# Shaping a minibinder for azurin

How does a small helical protein grip a surface where greasy side chains lie among polar groups? The target is azurin from Cellvibrionales, possibly one domain of the full protein. The site mixes methionine, leucine, proline and aromatic rings with asparagine, threonine and serine, so a binder must cover nonpolar surface without stranding hydrogen-bonding groups.

Target sequence: MKIFVKVILGYAVISTALSAQSSCDFQIAVGDNLQFSQDKVVARKACGTVTINLKHEGKLPKNMMGHNWVLTHAKDVSAVATDGMSAGLNNQYVKAGDSRVIAFSEIIGGGEETSVSFNIEALSTSEDYIFFCSFPGHFYAMRGILDVT

Starting binder, 89 residues: DLKRLYEALKENLENNLEYAEYLSPEIVLKIFEFHKEYFEELKKKLEEKIEKGEASEEDRKMLEEIEELIEEVEEYMEEAKKELKEEKQ

Computed backbone of the complex, before any changes:
Amino acid sequence: MKIFVKVILGYAVISTALSAQSSCDFQIAVGDNLQFSQDKVVARKACGTVTINLKHEGKLPKNMMGHNWVLTHAKDVSAVATDGMSAGLNNQYVKAGDSRVIAFSEIIGGGEETSVSFNIEALSTSEDYIFFCSFPGHFYAMRGILDVT
Amino acid sequence: DLKRLYEALKENLENNLEYAEYLSPEIVLKIFEFHKEYFEELKKKLEEKIEKGEASEEDRKMLEEIEELIEEVEEYMEEAKKELKEEKQ
Repeated sequence: MKIFVKVILGYAVISTALSAQSSCDFQIAVGDNLQFSQDKVVARKACGTVTINLKHEGKLPKNMMGHNWVLTHAKDVSAVATDGMSAGLNNQYVKAGDSRVIAFSEIIGGGEETSVSFNIEALSTSEDYIFFCSFPGHFYAMRGILDVT
Repeated sequence: DLKRLYEALKENLENNLEYAEYLSPEIVLKIFEFHKEYFEELKKKLEEKIEKGEASEEDRKMLEEIEELIEEVEEYMEEAKKELKEEKQ
């Protein structure tokens, strides 16, 4: 009498043991393709301070394909970007003292890196926040959502 | 004000035109669509000033220059669209 080993492939319990470590530091890549590597940043108020690390993985110089990370309320994106255009590259394409700007990084070109930190505790979980590149001509294609949780 | 925005847009267009040959046709379309849209909005505002009898001679000259710049932008965009169509074949 032959012994049969029955392997019951049940139900490998799908472990949802995701180490969902809510990050307070974010790595965002930009390049020569008018994209952020992420179009959404989900950050908790409990972080207190959030840091965005921006790396330009492209090759074009900052006067040609420069990028920054600018945070505003969603309603303010177009007006901030427009006013930033007149501020010029030396001012990071952000109007000096613009109270609508919650945070902004410097403009970087290919192979460069920068970072910006802001107080997320002052932000609301019920308001709409947008991040974008303020380099002229970029903010249409280069934007994303900051989701405050 | 309109003049300051116009000069900033023109300066940025001239920069992008200088380097357009180094940009992919997809990027050219995205950037120059921005320039076209902003120049069209300026044109609309200047035409409203003319209609109201409020336009200066400088405003009229700016409108003429904007119309020329829109035409130039459209030429670059059409070339980029042609290149994209050829890549899909």

Every structure and binding verdict here comes from computation rather than experiment. Each mutant is made from, and compared with, the best design so far, called the template. All replacements are in the binder.

## Arg4Gln, Asn15Ser and Phe34Met

Arg4 grazes the target's Ser86, Asn15 hydrogen-bonds to the backbone of its Asn63, and Phe34 lies against its Met85, Pro136, Gly137 and Phe139. True or false: this mutant is predicted to bind less tightly than the template.

Prediction: True, by a wide margin. The mutant cannot be placed reliably on azurin. Serine may be too short for the hydrogen bond and methionine a poor substitute for a flat ring, but their effects cannot be separated.

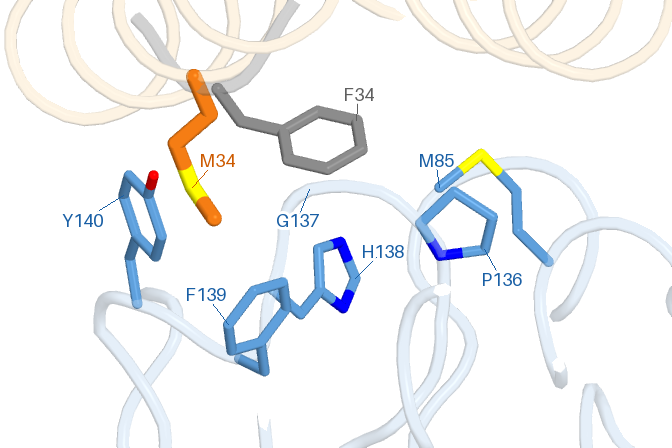
Phe34Met, overlaid on the template's pose, with the old side chain gray, the new one orange and target residues, including Met85, Pro136 and Phe139, blue. Throughout, dashed lines are the polar contacts of just the one model drawn; the text goes by what most predictions agree on, which may be fewer bonds.

## Arg4Gly, Leu23Phe and Tyr38Gly

Arg4 skims the target's Ser86, and Leu23, in a loop, skims its Leu60 and Met65. Tyr38 hydrogen-bonds to the target's Thr82 and rests on Thr82, Met85 and Phe139. Which way does predicted affinity move?

Prediction: Downward. Phe23 settles against the target's Leu60, Met64 and Met65, and Gly4 still skims Ser86, but Gly38 holds nothing. Losing the tyrosine plausibly outweighs the added loop contact, and glycines may also loosen the helices.

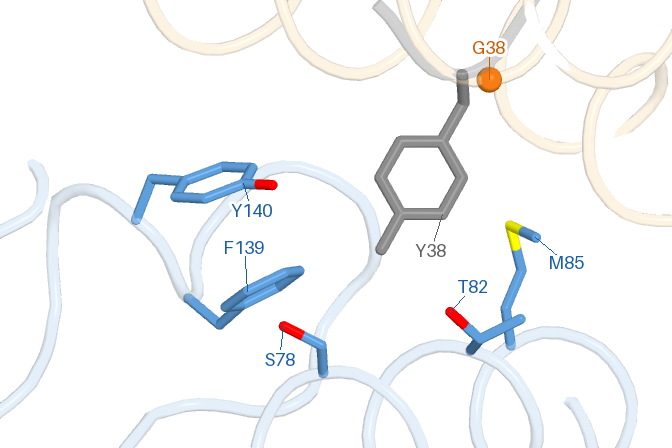
Tyr38Gly beside the target's Thr82, Met85 and Phe139.

## Tyr38Gln

Only Tyr38 changes, the second-helix partner of the target's Thr82, Met85 and Phe139. Is modelled binding tightened or loosened?

Prediction: Loosened, by the look of it. Gln38 merely brushes Met85, and the bond to Thr82 is gone. Glutamine can form hydrogen bonds, but this spot seems to need tyrosine's reach and broad nonpolar face.

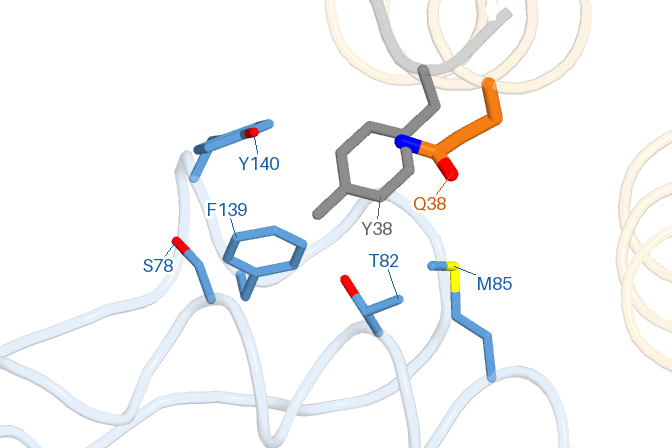
Tyr38Gln near the target's Thr82, Met85 and Phe139.

## Leu9Val, Asn15Phe and Ile27Thr

Leu9 touches the target's Met85, Asn15 bonds to its Asn63 backbone, and Ile27 meets its Asn33 and Leu34. Is this mutant expected to improve, impair or maintain binding?

Prediction: It likely impairs binding severely. No dependable binding arrangement emerges. Phenylalanine cannot make asparagine's hydrogen bond, and the other replacements trim nonpolar contacts, so any of them could contribute.

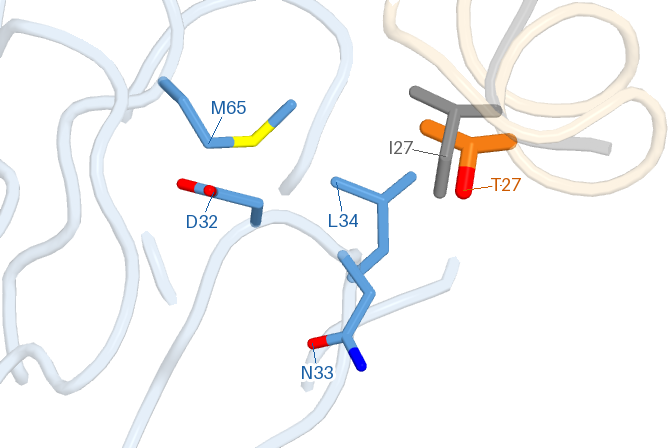
Ile27Thr with the target's Asn33, Leu34 and Met65.

## Asp1Ser, Tyr38Glu and Lys44Ala

Asp1 and Lys44 have no lasting contact with azurin, while Tyr38 engages its Thr82, Met85 and Phe139. True or false: computed binding is weaker than the template's.

Prediction: True, it is weaker. Ser1 and Ala44 stay clear of the target, and Glu38 only grazes Met85. The resemblance to Tyr38Gln suggests that the missing tyrosine is again responsible.

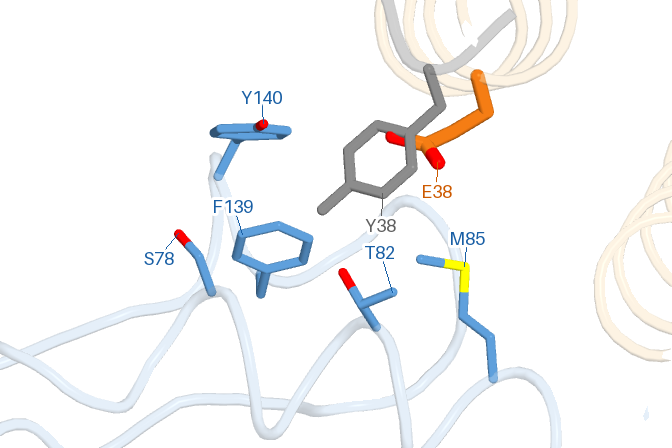
Tyr38Glu alongside the target's Thr82, Met85 and Phe139.

## Leu5His, Ile27Tyr and Phe34Gln

Leu5 rests on the target's Thr82 and Met85, Ile27 on its Asn33 and Leu34, and Phe34 on its Met85, Pro136, Gly137 and Phe139. In which direction does modelled affinity go?

Prediction: Steeply downward, with no trustworthy placement on the target. Both replacements near Met85 put polar groups against a greasy surface, a plausible cause, though the bulkier Tyr27 may share the blame.

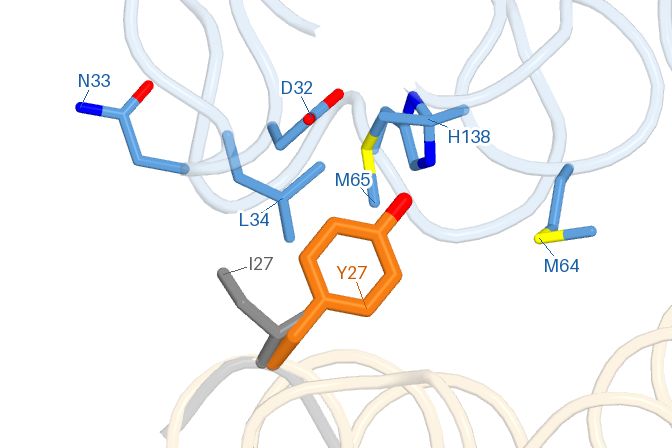
Ile27Tyr, overlaid on the template's pose, near the target's Asn33, Leu34 and Met64.

## Ala8Phe, Tyr19Phe and Ile27Thr

Ala8 touches the target's Met85, Tyr19 its Met64, and Ile27 its Asn33 and Leu34. Does predicted binding tighten or loosen?

Prediction: It appears to loosen. Phe8 meets Ser86 instead of Met85, Phe19 keeps Met64, and Thr27 retains only Leu34, while the binder's Lys30 gains the target's Ala141. A ring may be too large at position 8, or threonine too small and polar at 27.

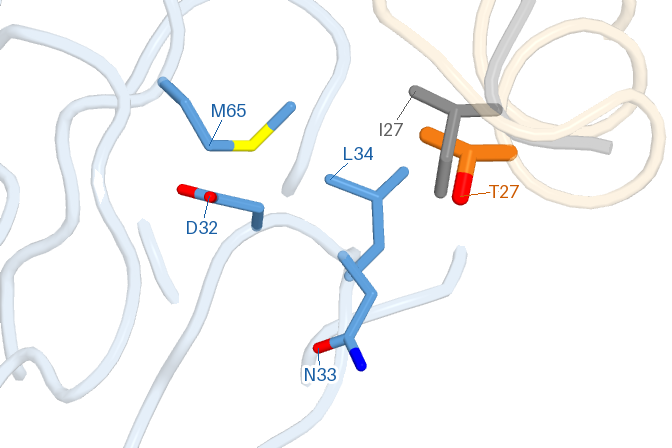
Ile27Thr next to the target's Asp32, Asn33 and Leu34.

## Tyr22Asp

Tyr22, on the first helix, has no steady partner on azurin. Should aspartate improve, impair or maintain computed binding?

Prediction: It likely maintains it, and the template stays. Asp22 also makes no steady contact. Elsewhere, the binder's Tyr19 and Leu23 gain the target's Pro61 and Met64, respectively, while Leu5 leaves Thr82 and Glu37 stops resting on Tyr140. These shifts may offset one another.

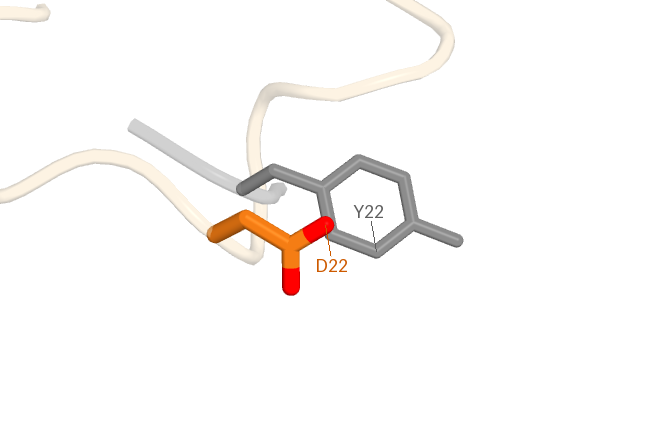
Tyr22Asp, with no target residue close enough to draw.

## Arg4Phe, Leu5Arg and Asn15Asp

Arg4 brushes the target's Ser86, Leu5 covers its Thr82 and Met85, and Asn15 bonds to its Asn63 backbone. True or false: this mutant is expected to hold azurin less tightly.

Prediction: True, far less tightly, and its position on azurin is unresolved. Arg5 would bring charge against methionine, and Asp15 lacks asparagine's hydrogen-bond donor. Both are reasonable suspects, but neither is tested alone.

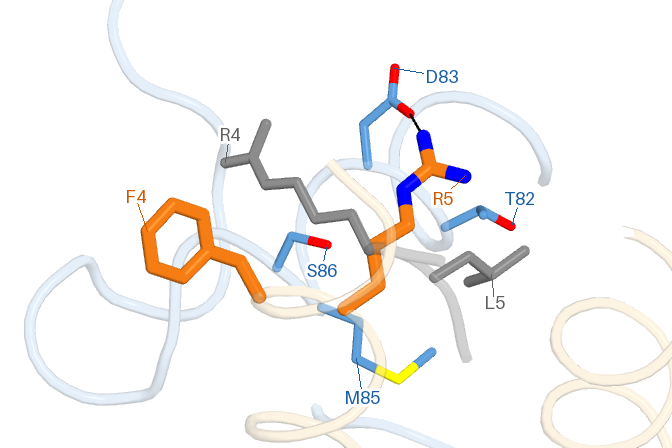
Leu5Arg and Arg4Phe by the target's Thr82, Met85 and Ser86.

## Lys30Gln, Ile31Leu and Glu33Asn

Lys30 and Ile31 both lean on the target's Leu34, while Glu33 has no lasting target contact. Which way does computed affinity shift?

Prediction: Upward, and this mutant becomes the template. Gln30 and Leu31 keep Leu34, Asn33 grazes the target's Tyr140, and the binder's Arg4 now rests on Ser86. Removing charges beside nonpolar surface may help, as may leucine's preference for helices, but the credit belongs to the set.

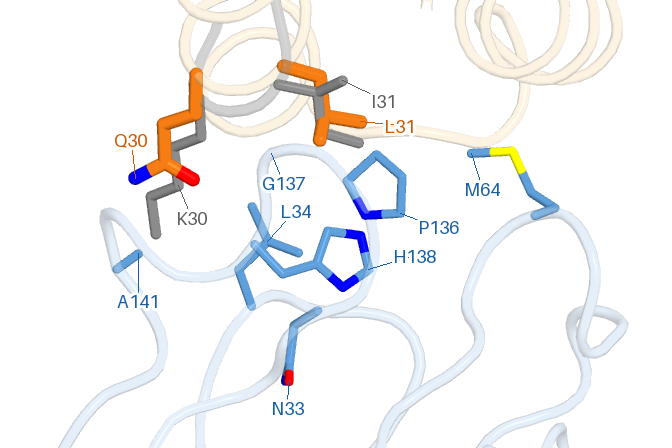
Ile31Leu and Lys30Gln around the target's Leu34, Gly137 and Ala141.

## Asn16Phe, Gln30Trp and Glu37Phe

Asn16 has no steady target partner, Gln30 touches the target's Leu34, and Glu37 hydrogen-bonds to its Tyr140. Is predicted binding tightened or loosened?

Prediction: Greatly loosened, it seems. Phe16 reaches Met64, and Trp30 spreads over Leu34, Tyr140 and Ala141 while bonding to the Gly137 backbone. However, Phe37 holds nothing, and the binder's Tyr38 no longer rests on Thr82. The lost bond to Tyr140 may matter, or the new rings may crowd the fit; added contact evidently guarantees nothing.

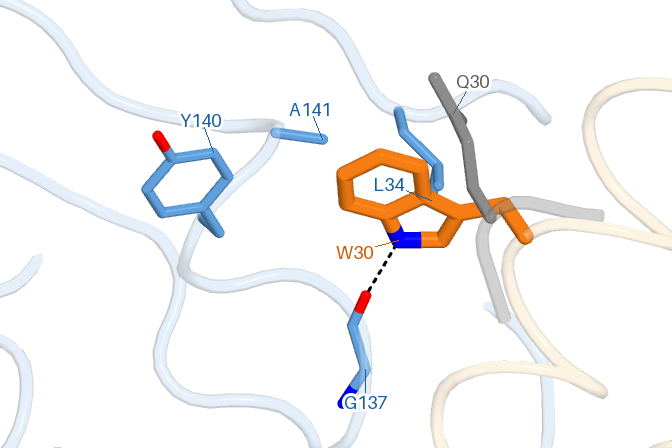
Gln30Trp among the target's Leu34, Gly137, Tyr140 and Ala141.

## Phe34Asp

In the current template, Phe34 lies against the target's Met85, Pro136, Gly137 and Tyr140. Would aspartate improve, impair or maintain modelled binding?

Prediction: It likely impairs it badly. The binder adopts a different pose, with Asp34 touching and hydrogen-bonding to the target's Asn63. Burying a carboxylate in the ring's nonpolar seat is probably too costly. This single replacement also strengthens the suspicion that losing Phe34 hurt the earlier methionine and glutamine mutants.

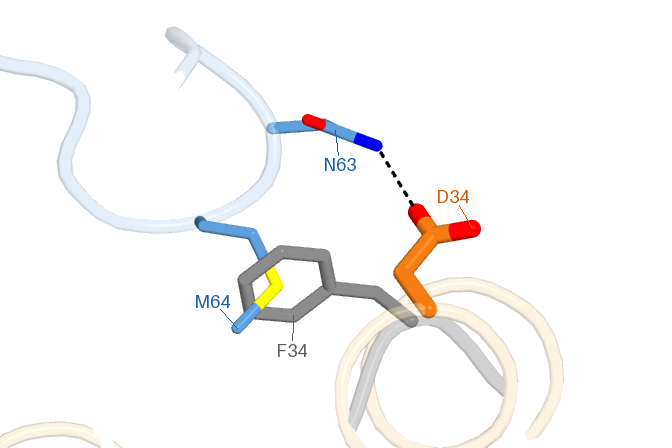
Phe34Asp near the target's Asn63 and Met64, with the template overlaid on the mutant's pose.

## Ala8Thr

Ala8 sits on the first helix against the target's Met85. True or false: threonine here is predicted to weaken binding.

Prediction: False; it binds more tightly and becomes the template. Thr8 keeps Met85 and the binder's Tyr19 gains the target's Leu60, although Leu9 leaves Met85 and Tyr38 stops resting on Thr82. Threonine may fill the space better than alanine without phenylalanine's bulk, but the contacts do not fully explain the gain.

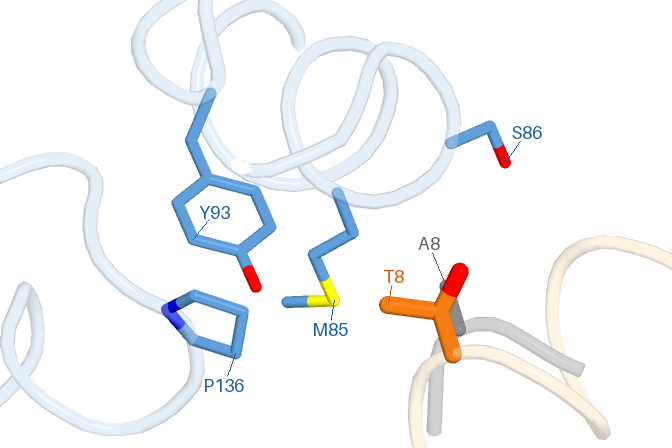
Ala8Thr beside the target's Met85, Ser86, Tyr93 and Pro136.

## Arg4Ala, Leu23Val and Val28Ser

Arg4 now rests on the target's Ser86 and Leu23 on its Met64, while Val28 has no steady target contact. Where does predicted affinity go?

Prediction: Upward, making this the template. Ala4 keeps Ser86, Val23 lightly touches Leu60, Met64 and Met65, and Ser28 stays clear. The binder's Tyr22 takes over the target's Leu60 from Tyr19, and Tyr38 settles back onto Thr82. Smaller side chains may let the helices seat better, though no replacement can be singled out.

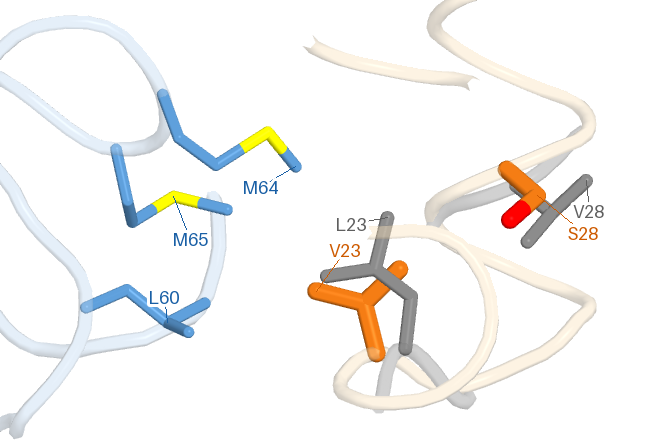
Leu23Val and Val28Ser with the target's Leu60, Met64 and Met65.

## Tyr76Trp

Tyr76, on the third helix, has no lasting contact with azurin. Does tryptophan tighten or loosen computed binding?

Prediction: Seemingly neither, so the template is kept. Trp76 is also out of reach, which probably explains the indifference. The binder's Tyr19 regains the target's Leu60 without evident benefit.

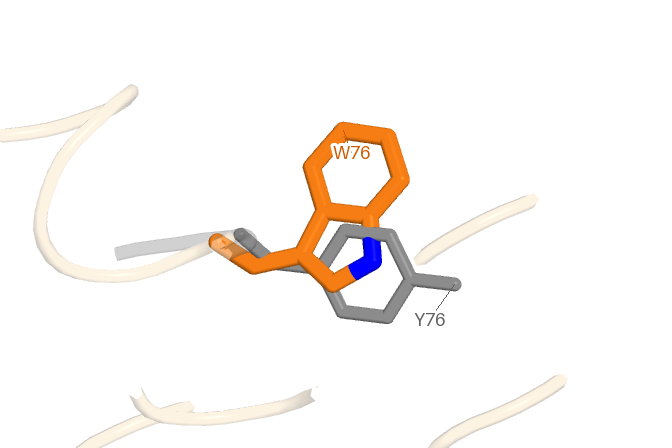
Tyr76Trp, with no target residue near enough to show.

## Gln30His, Tyr38Gln and Glu68Lys

Gln30 touches the target's Leu34, Tyr38 bonds to its Thr82 and covers Thr82 and Met85, and Glu68 has no steady target partner. Is binding expected to be improved, impaired or maintained?

Prediction: Likely impaired, and heavily. The pose changes: His30 meets Met85, Gln38 bonds to the Met64 backbone, and Lys68 stays clear. Tyr38Gln was unfavorable alone in the starting binder and probably contributes, but the other replacements may deepen the loss.

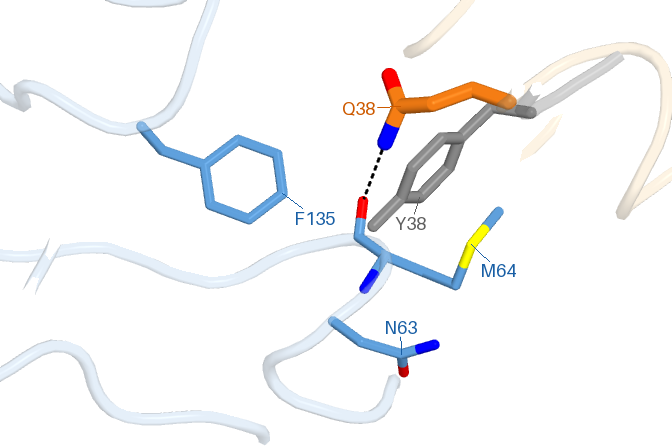
Tyr38Gln near the target's Asn63, Met64 and Phe135, with the template overlaid on the mutant's pose.

## What does this target want?

The best design carries Arg4Ala, Ala8Thr, Leu23Val, Val28Ser, Lys30Gln, Ile31Leu and Glu33Asn. It is predicted to bind far better than the starting binder, through a confidently modelled interface.

Final sequence: DLKALYETLKENLENNLEYAEYVSPEISLQLFNFHKEYFEELKKKLEEKIEKGEASEEDRKMLEEIEELIEEVEEYMEEAKKELKEEKQ

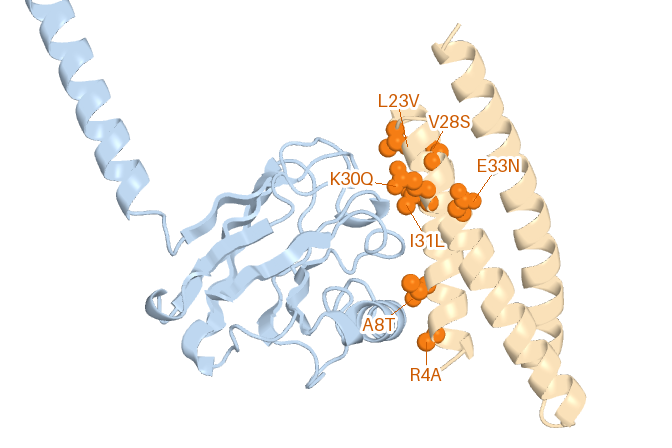
The final complex, with azurin pale blue, the binder pale orange and side chains that differ from the start as orange spheres.

The predictions favor two aromatic anchors on the binder's second helix, each supported by a single replacement. Phe34 covers the target's Met85, Pro136, Gly137 and Tyr140, while Tyr38 covers Thr82 and Met85 and hydrogen-bonds to Thr82. On the first helix they favor a compact Thr8, which in the final model both touches Met85 and bonds to its backbone.

Other preferences are less certain, because those positions change only in groups. The predictions favor keeping nonpolar Leu5 against the target's Met85 and Ile27 against its Asn33 and Leu34, with Asn15 bonding to the Asn63 backbone and Glu37 to Tyr140. Modest side chains suit the rim: Ala4 by Ser86, Val23 in the loop and Gln30 by Leu34. The binder's Asn12, Tyr19 and Tyr22 complete the modelled interface at Pro136, at Pro61 and Met64, and at Leu60, respectively.

The predictions argue against giving up either aromatic anchor, placing charge against the target's Met85, or adding large rings at the expense of existing hydrogen bonds.